Client: The target is a polymerase beta nucleotidyltransferase domain-containing protein from the Parcubacteria group: MTNPKYLDEIRRVVEKFDPARSNRYFLFGSAARKATFRDIDLGVMGNSQSRKKLSDLRDYFYDSRIPYKVDVVDFDEADSDFREHVIHDESLIWIR

My starting nanobody is: QVQLVESGGGSVQAGGSLRLSCAASGNTSDLVIMGWFRQGPGKEREGVASIDVDFDSAYYTDSVKGRFTISQDNAKNTIYLQMNSLKPEDTAMYFCAGLVLYPFSGDFYKVKRYWGRGTQVTVSS

Computed backbone of the complex, before any changes:
């Protein structure tokens, strides 16, 4: 389980990157379920017409107070079977 | 505490069309993703199409792109799957799925997944 302190930092980074919430953001994988790992998987999915470059989001996480690697995964470009499997997974933690 | 009820299944010849419906009822205010899965004989359940109900953004698996269209009527909490150019390989039980958010921590939400009972689609050659 990701430490609650780092959840707030993840939210702040997402807010800085996308204050208009033109995308969906969710934690998935081991970080969403029950993690002994230090990597955090953040899914991004949304309206492709207004998408900012995810390299900027990755840079914001690199410069943040989060001591773990945050893997930003673009679900609009992901393998379609993987995307459909993950977005219906009950272990997701959605960010609003 | 969401119920999903599918309808519109049936038998059709290859090349034909069917339209599935899935109506959601109950506490639907935090329903964010709806979609269709299918399970063929002796196979595992697989995703078919999904829709982000707020953005109205549709997503498809490669096997159905260009043939199937997912859509919604938000006023009725209902999604549809228009299935064209049907193939025998599309024969399966089709299940509606829905994801509902519930609070976890601050701006973070956990999800609960709901399933319908399924509707059978049979495509004969």
């Amino acid at each position: 389980m990701t430490n609650p302190k780092y959840l707030d930092e993840i939210r702040r980074v997402v807010e800085k990157f996308d204050p208009a919430r033109s995308n969906r953001y969710f934690l998935f994988g081991s970080a969403a379920r029950k993690a002994t790992f230090r990597d955090i998987d953040l899914g991004v999915m949304g309206n492709s017409q207004s998408r900012k470059k995810l390299s900027d989001l990755r840079d914001y996480f690199y410069d943040s107070r989060i001591p773990y690697k945050v893997d930003v995964v673009d679900f609009d470009e992901a393998d379609s079977d993987f995307r459909e499997h993950v977005i219906h997974d009950e272990s997701l933690i959605w960010i609003r | 505490q969401v119920q999903l009820v599918e309808s519109g299944g049936g038998s059709v010849q290859a090349g034909g069309s069917l339209r599935l419906s899935c109506a959601a009822s109950g506490n639907t205010s935090d329903l964010v993703i709806m979609g269709w899965f299918r399970q063929g004989p002796g196979k595992e359940r697989e995703g078919v199409a999904s829709i982000d109900v707020d953005f109205d953004s549709a997503y498809y698996t490669d096997s159905v792109k260009g043939r199937f269209t997912i859509s919604q009527d938000n006023a009725k909490n209902t999604i549809y799957l228009q299935m064209n150019s049907l193939k025998p390989e599309d024969t399966a039980m089709y299940f509606c799925a829905g994801l509902v958010l519930y609070p976890f921590s601050g701006d973070f939400y956990k999800v609960k997944r709901y399933w319908g009972r399924g509707t059978q689609v049979t495509v004969s050659s």

Numbering runs sequentially along each chain. How does it sit?

Consultant: Its CDR3 follows the target's strand around Trp94 and reaches the helix bearing Leu7 and Arg11. CDR2 meets the target's Arg24, Met45 and the helix carrying Arg83, while CDR1 touches Trp94 and Arg96. All structures and binding effects here are predictions and may be mistaken.

Client: Does Tyr109→Ser retain, exceed or fall short of the starting design's binding?

Consultant: It is predicted to fall short. This CDR3 position keeps its backbone hydrogen bond to target Trp94, but serine probably cannot replace the ring lying against target Arg96.

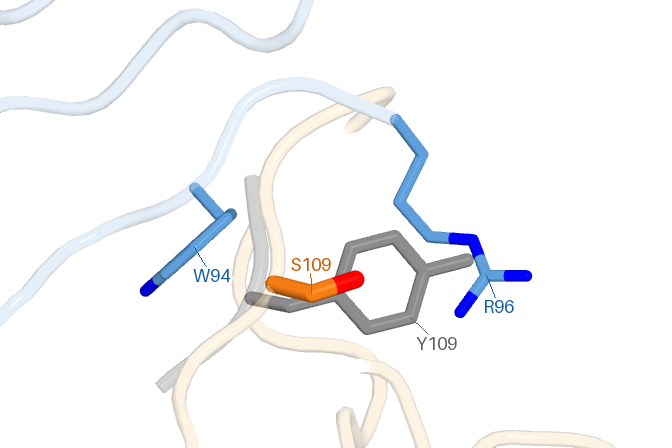
Tyr109→Ser beside target Trp94 and Arg96, with the old side chain gray, the new orange and target residues blue. Only one of the repeated predictions is pictured each time, with dashes for its possible hydrogen bonds; the description keeps to bonds found in a majority of the models.

Client: Tell me what Gly35→Gln + Ser50→Tyr + Ala97→Asn does to affinity.

Consultant: It lowers predicted affinity. In CDR2, Tyr50 gives up serine's hydrogen bonds to target Glu84 and His88, and none of the larger side chains makes substantial contact. Crowding is a possible cause.

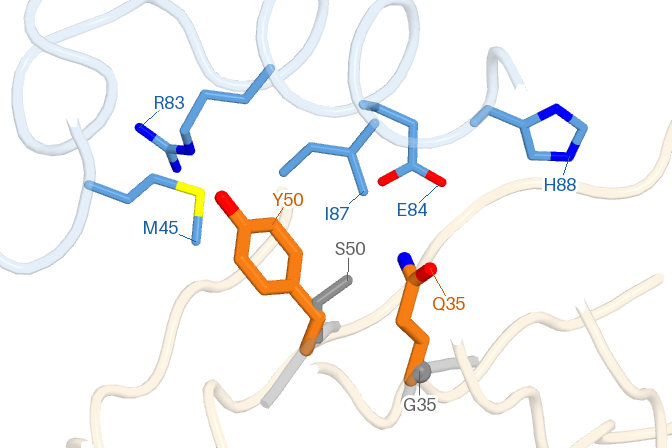
Ser50→Tyr and Gly35→Gln near target Glu84, Ile87 and His88.

Client: Is Asp30→Glu + Leu99→Lys + Phe104→Trp + Asp107→Gly a stronger binder or a weaker one?

Consultant: A much weaker one, as modelled. Glu30 keeps the salt bridge to target Arg96, and Lys99 and Trp104 add contacts. But CDR3's Gly107 loses both the salt bridge to target Arg11 and the backbone bond to Arg96, making it the leading suspect.

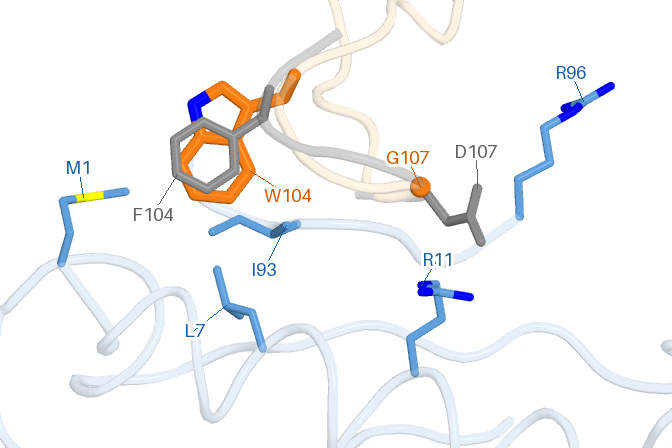
Asp107→Gly and Phe104→Trp with target Leu7, Arg11, Ile93 and Arg96.

Client: Is the Tyr59→Asp mutant stronger?

Consultant: No, it is predicted to be far weaker. The tyrosine rests against target Met45 and Arg83 and hydrogen-bonds to Asp76 and the Gly46 backbone. Aspartate trades all that for a salt bridge to Arg83, with likely repulsion from neighboring Glu84.

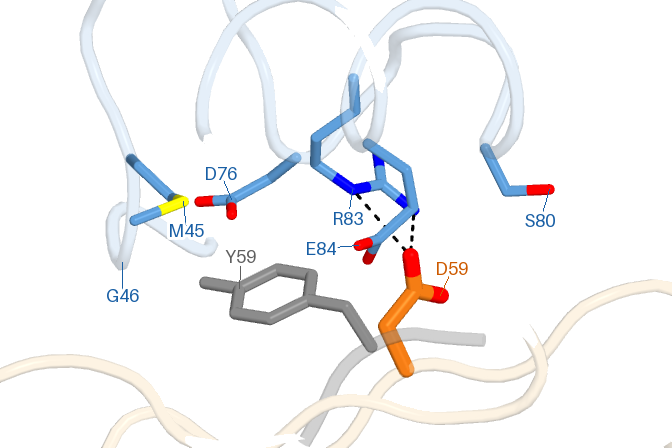
Tyr59→Asp among target Met45, Gly46, Asp76, Arg83 and Glu84.

Client: Ile33→Phe + Lys110→Trp + Val111→Gly: good idea or bad?

Consultant: Neither, really; computed binding holds steady. In CDR1, Phe33 adds target Arg24 and Met45 to its Trp94 contact, while CDR3's Gly111 largely lets go of target Glu90 and Leu92. Gains and losses may cancel, and we keep the starting sequence as the working design.

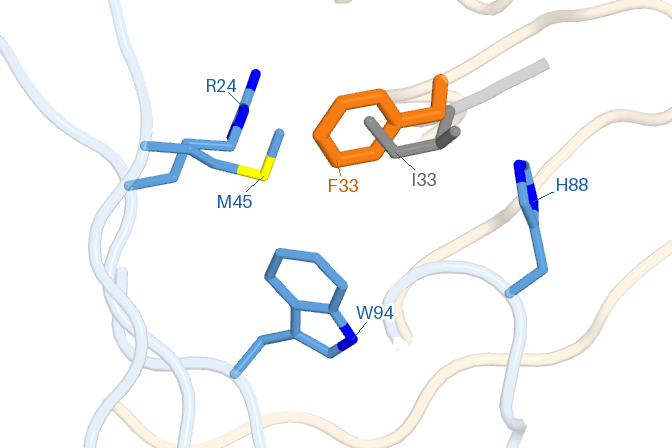
Ile33→Phe with target Arg24, Met45 and Trp94.

Client: Classify Arg113→Trp as affinity-enhancing, affinity-reducing or neutral.

Consultant: Neutral, by prediction. Late in CDR3, tryptophan still lies against target His88 and keeps the backbone bond to Glu90, while its other hydrogen bond shifts from the His88 backbone to Ile87's. Positive charge seems dispensable here.

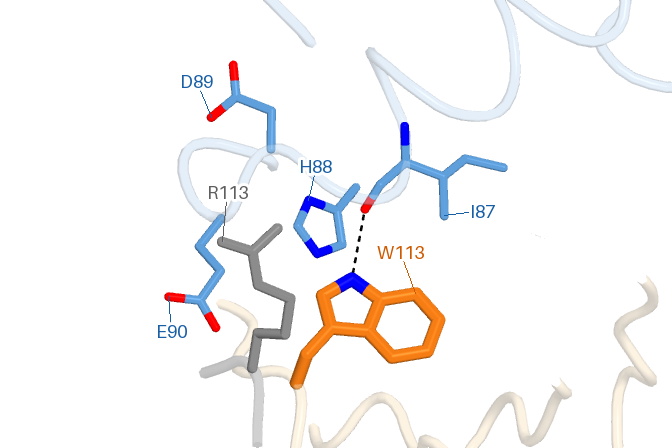
Arg113→Trp beside target Ile87, His88 and Glu90.

Client: Does Ser50→Gly match the working design's binding?

Consultant: It is expected to fall short. Serine's hydrogen bonds to target Glu84 and His88 vanish, but that also happens with the neutral Arg113→Trp. The difference may be that binder Tyr59 and Tyr60 lose their hydrogen bonds too.

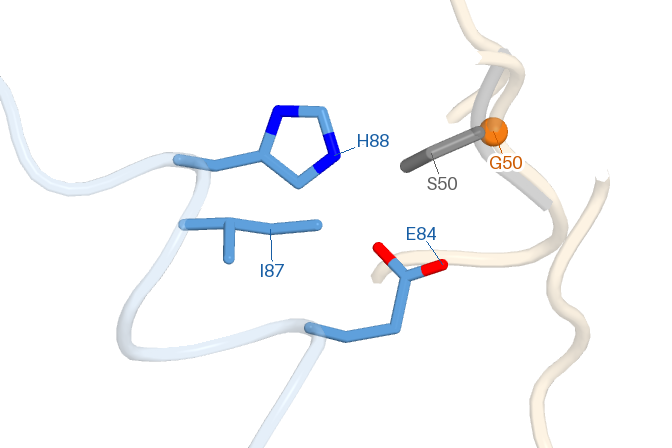
Ser50→Gly near target Glu84, Ile87 and His88.

Client: What does Val32→Ile do to affinity?

Consultant: It leaves predicted affinity about unchanged. The longer CDR1 side chain keeps target Trp94 and reaches Arg24, apparently too small an addition to matter.

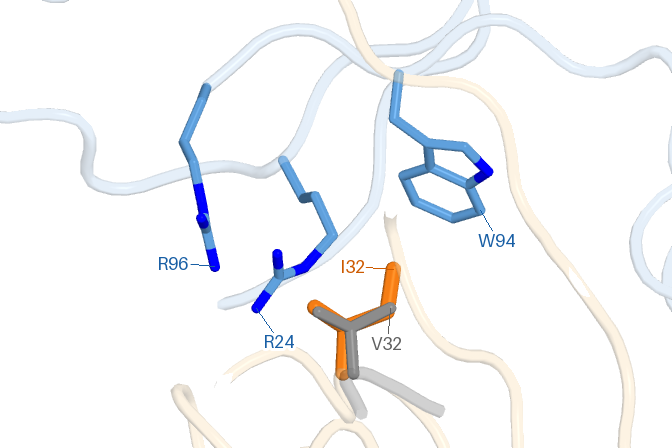
Val32→Ile with target Arg24 and Trp94.

Client: Stronger or weaker with Asp30→Asn + Phe55→Leu + Arg113→Trp?

Consultant: Neither; it is modelled as equivalent. Asn30 replaces the salt bridge to target Arg96 with a hydrogen bond, and CDR2's Leu55 keeps target Ser22, Arg24 and Gly46, losing Asn23. Both preserve much of the old interaction, and Trp113 sits as it does alone.

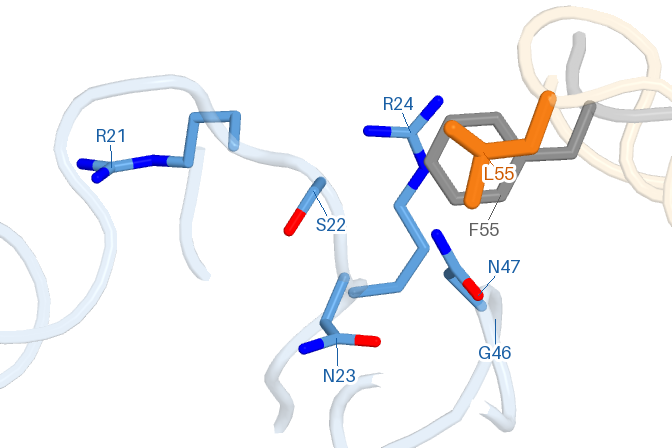
Phe55→Leu against target Ser22, Asn23, Arg24 and Gly46.

Client: Is Val32→Ile + Phe55→Leu + Val111→Pro + Arg113→Tyr stronger?

Consultant: No, weaker in the prediction. This time Leu55 loses target Arg24 and Gly46, and Pro111 exchanges target Leu92 for Trp94. Ile32 and Leu55 are tolerated in earlier mutants, so proline's rigidity, Tyr113 or the combination may be responsible.

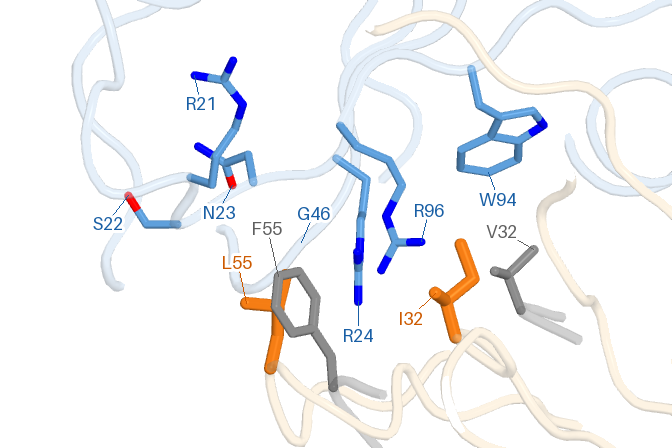
Phe55→Leu and Val32→Ile with target Ser22, Asn23, Arg24 and Trp94.

Client: Good idea or bad: Val32→Ile + Tyr102→Val + Ser105→Tyr + Arg113→Ile?

Consultant: Good idea; predicted affinity rises, and this becomes the working design. In CDR3, Ser105 has no lasting contact, whereas tyrosine lies along target Pro4, Leu7 and Asp8 and hydrogen-bonds to Asp8. That new patch plausibly helps, though it is not isolated. Ile113 still contacts target His88 and Glu90, and position 102 stays off the target.

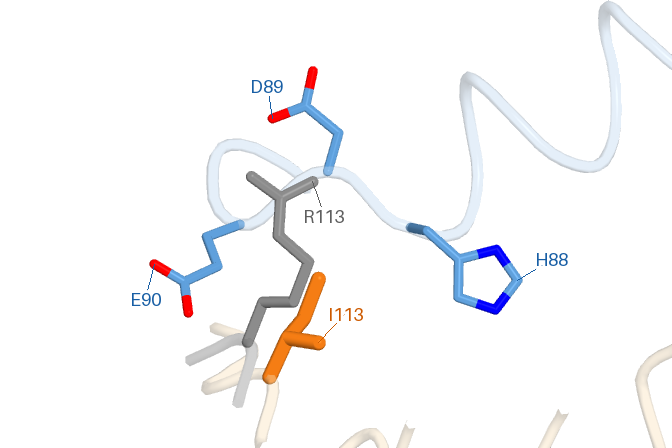
Arg113→Ile beside target His88, Asp89 and Glu90.

Client: How would you classify Val111→Gly?

Consultant: Affinity-enhancing, as computed, so we carry it forward. The valine now touches target Trp94; glycine only grazes it, and binder Leu99 shifts from target His88 onto Trp94. Extra room or flexibility may let CDR3 settle. The earlier mutant containing this change is neutral, so context seems to matter.

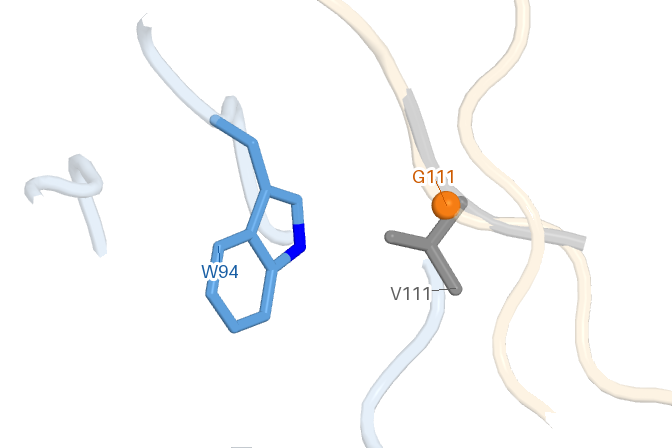
Val111→Gly next to target Trp94.

Client: Does Ile32→Val + Phe55→Met + Gly111→Ser + Ile113→Tyr exceed the working design?

Consultant: It falls short in the prediction. Ser111 gains contact with target Trp94, but Val32 loses it, Met55 loses target Gly46 and Tyr113 stops resting against target Glu90. Binder Tyr59 also loosens its hold. The cost may be shared.

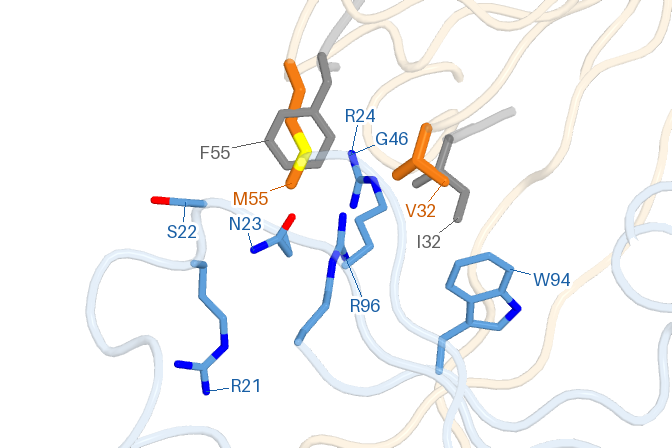
Phe55→Met and Ile32→Val near target Arg24, Gly46 and Trp94.

Client: Tell me what Ile32→Val + Phe55→Lys + Ser57→Pro + Tyr109→Arg does.

Consultant: It sharply lowers predicted affinity. No reliable binding arrangement emerges, so the new contacts are unknown. Positive charges replace rings that lie against target Arg24 and Arg96, which could cause repulsion, and proline may distort CDR2.

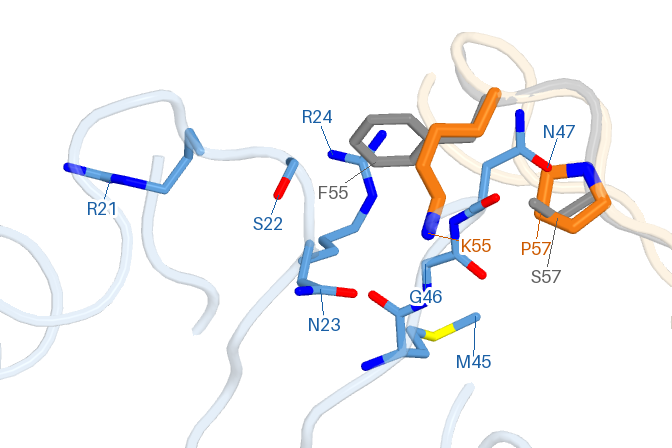
Phe55→Lys and Ser57→Pro, laid onto the earlier design's pose, near target Arg24, Gly46 and Asn47.

Client: Which describes Asp30→Tyr + Asp52→Ala + Leu101→Met + Asp107→Glu, stronger or weaker?

Consultant: Weaker, as modelled. The binder loses salt bridges from position 30 to target Arg96, from 52 to Arg24 and from 107 to Arg11, and Met101 slips off Arg96. Even glutamate fails to keep aspartate's pairing here, suggesting that reach matters alongside charge.

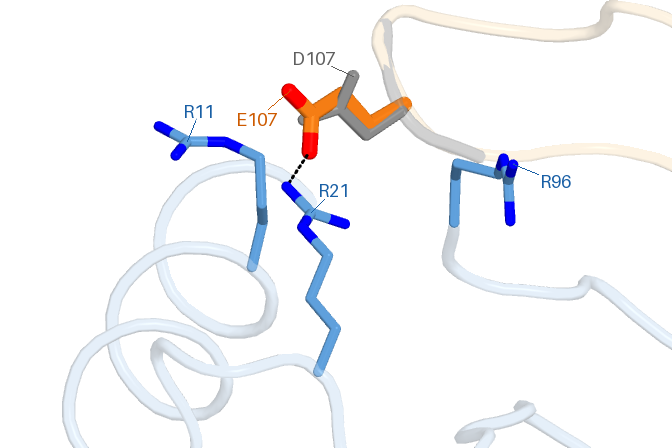
Asp107→Glu with target Arg11 and Arg96.

Client: Is Phe104→Asp a stronger binder?

Consultant: No, it is expected to be weaker. CDR3's phenylalanine touches target Met1 and Ile93, a hydrophobic surface that likely suits a charge poorly. Aspartate makes no lasting contact, and neighboring Tyr105 loses target Asp8.

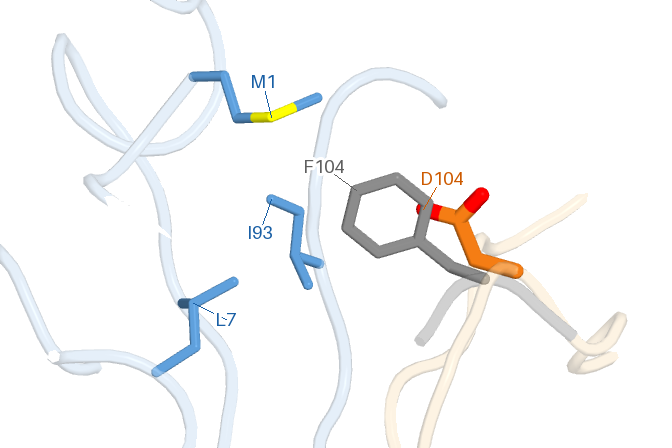
Phe104→Asp near target Met1, Leu7 and Ile93.

Client: Is Lys110→Trp a good idea?

Consultant: Neither good nor bad; predicted binding holds steady. Both side chains merely brush the target around Leu92 and Ile93, so this CDR3 position seems to contribute little.

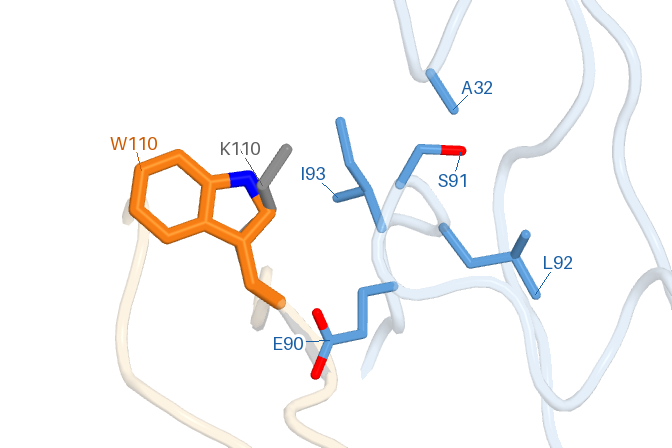
Lys110→Trp beside target Glu90, Leu92 and Ile93.

Client: Classify Ile33→Phe + Lys110→Trp + Ile113→Trp.

Consultant: Affinity-enhancing, by prediction, and it becomes the working design. Phe33 spans target Met45 and Trp94, while Trp113 keeps target His88 and Glu90 and adds a hydrogen bond to the Ile87 backbone. Trp110 stays peripheral. Each appears earlier in a neutral mutant, so the benefit may depend on their combination or the changes already retained.

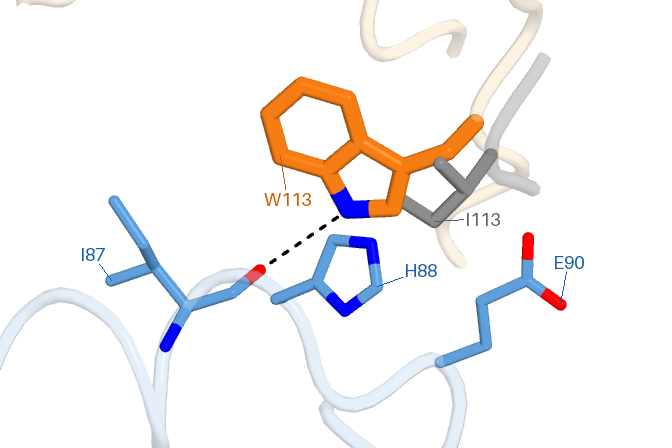
Ile113→Trp with target Ile87, His88 and Glu90.

Client: Does Ser29→Asp + Asp30→Ser + Ile32→Phe + Gly111→Arg retain that binding?

Consultant: It is predicted to fall far short. Arg111 hydrogen-bonds to the target backbone from Ile87 to Asp89, and Phe32 keeps isoleucine's partners. However, Ser30 loses the salt bridge to target Arg96, Asp29 does not replace it, and Trp113 loses its backbone bond to target Glu90. Arginine may disturb the loop despite its added contacts.

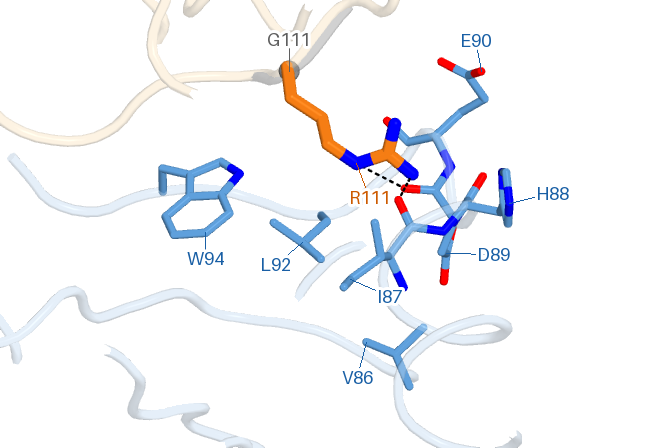
Gly111→Arg with target Ile87, His88, Asp89, Glu90 and Trp94.

Client: Which design is best overall?

Consultant: The one carrying Val32→Ile + Ile33→Phe + Tyr102→Val + Ser105→Tyr + Lys110→Trp + Val111→Gly + Arg113→Trp. It is predicted to bind far better than the start, with a confidently modelled interface.

Its sequence is: QVQLVESGGGSVQAGGSLRLSCAASGNTSDLIFMGWFRQGPGKEREGVASIDVDFDSAYYTDSVKGRFTISQDNAKNTIYLQMNSLKPEDTAMYFCAGLVLVPFYGDFYWGKWYWGRGTQVTVSS

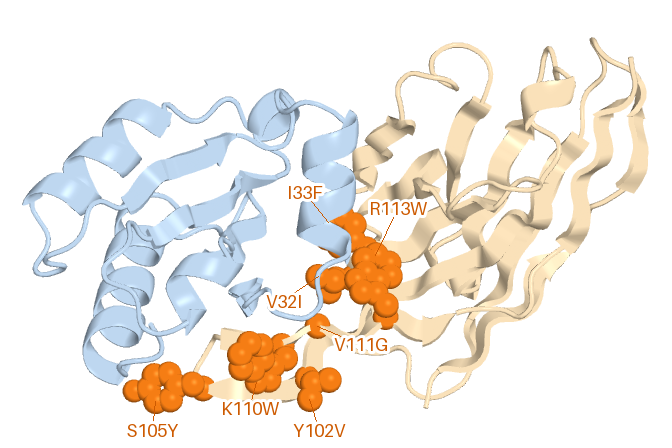
The final complex, target pale blue and binder pale orange, with side chains that differ from the start as orange spheres.

Client: What does this target want from a binder?

Consultant: The predictions favor aspartates at binder positions 30, 52, 54 and 107, facing the target's arginines, although asparagine is tolerated at 30. They favor Tyr59 against target Met45 and Asp76, Tyr109 against Arg96, and a small serine at 50. Hydrophobic residues at binder 32, 33, 99 and 101 surround target Trp94, while Phe104, Tyr105 and the unvaried Phe108 cover the region around target Leu7. Binder 55 suits a hydrophobic side chain, 111 does best as glycine, and 113 accepts several large residues, with its backbone bonded to target Glu90.

They disfavor aspartate replacing the rings at 59 or 104, and serine at 109. On less direct evidence, avoid positive charges facing the target's arginines, bulk at 50 or 111, and changes that break Asp107's pairing with target Arg11.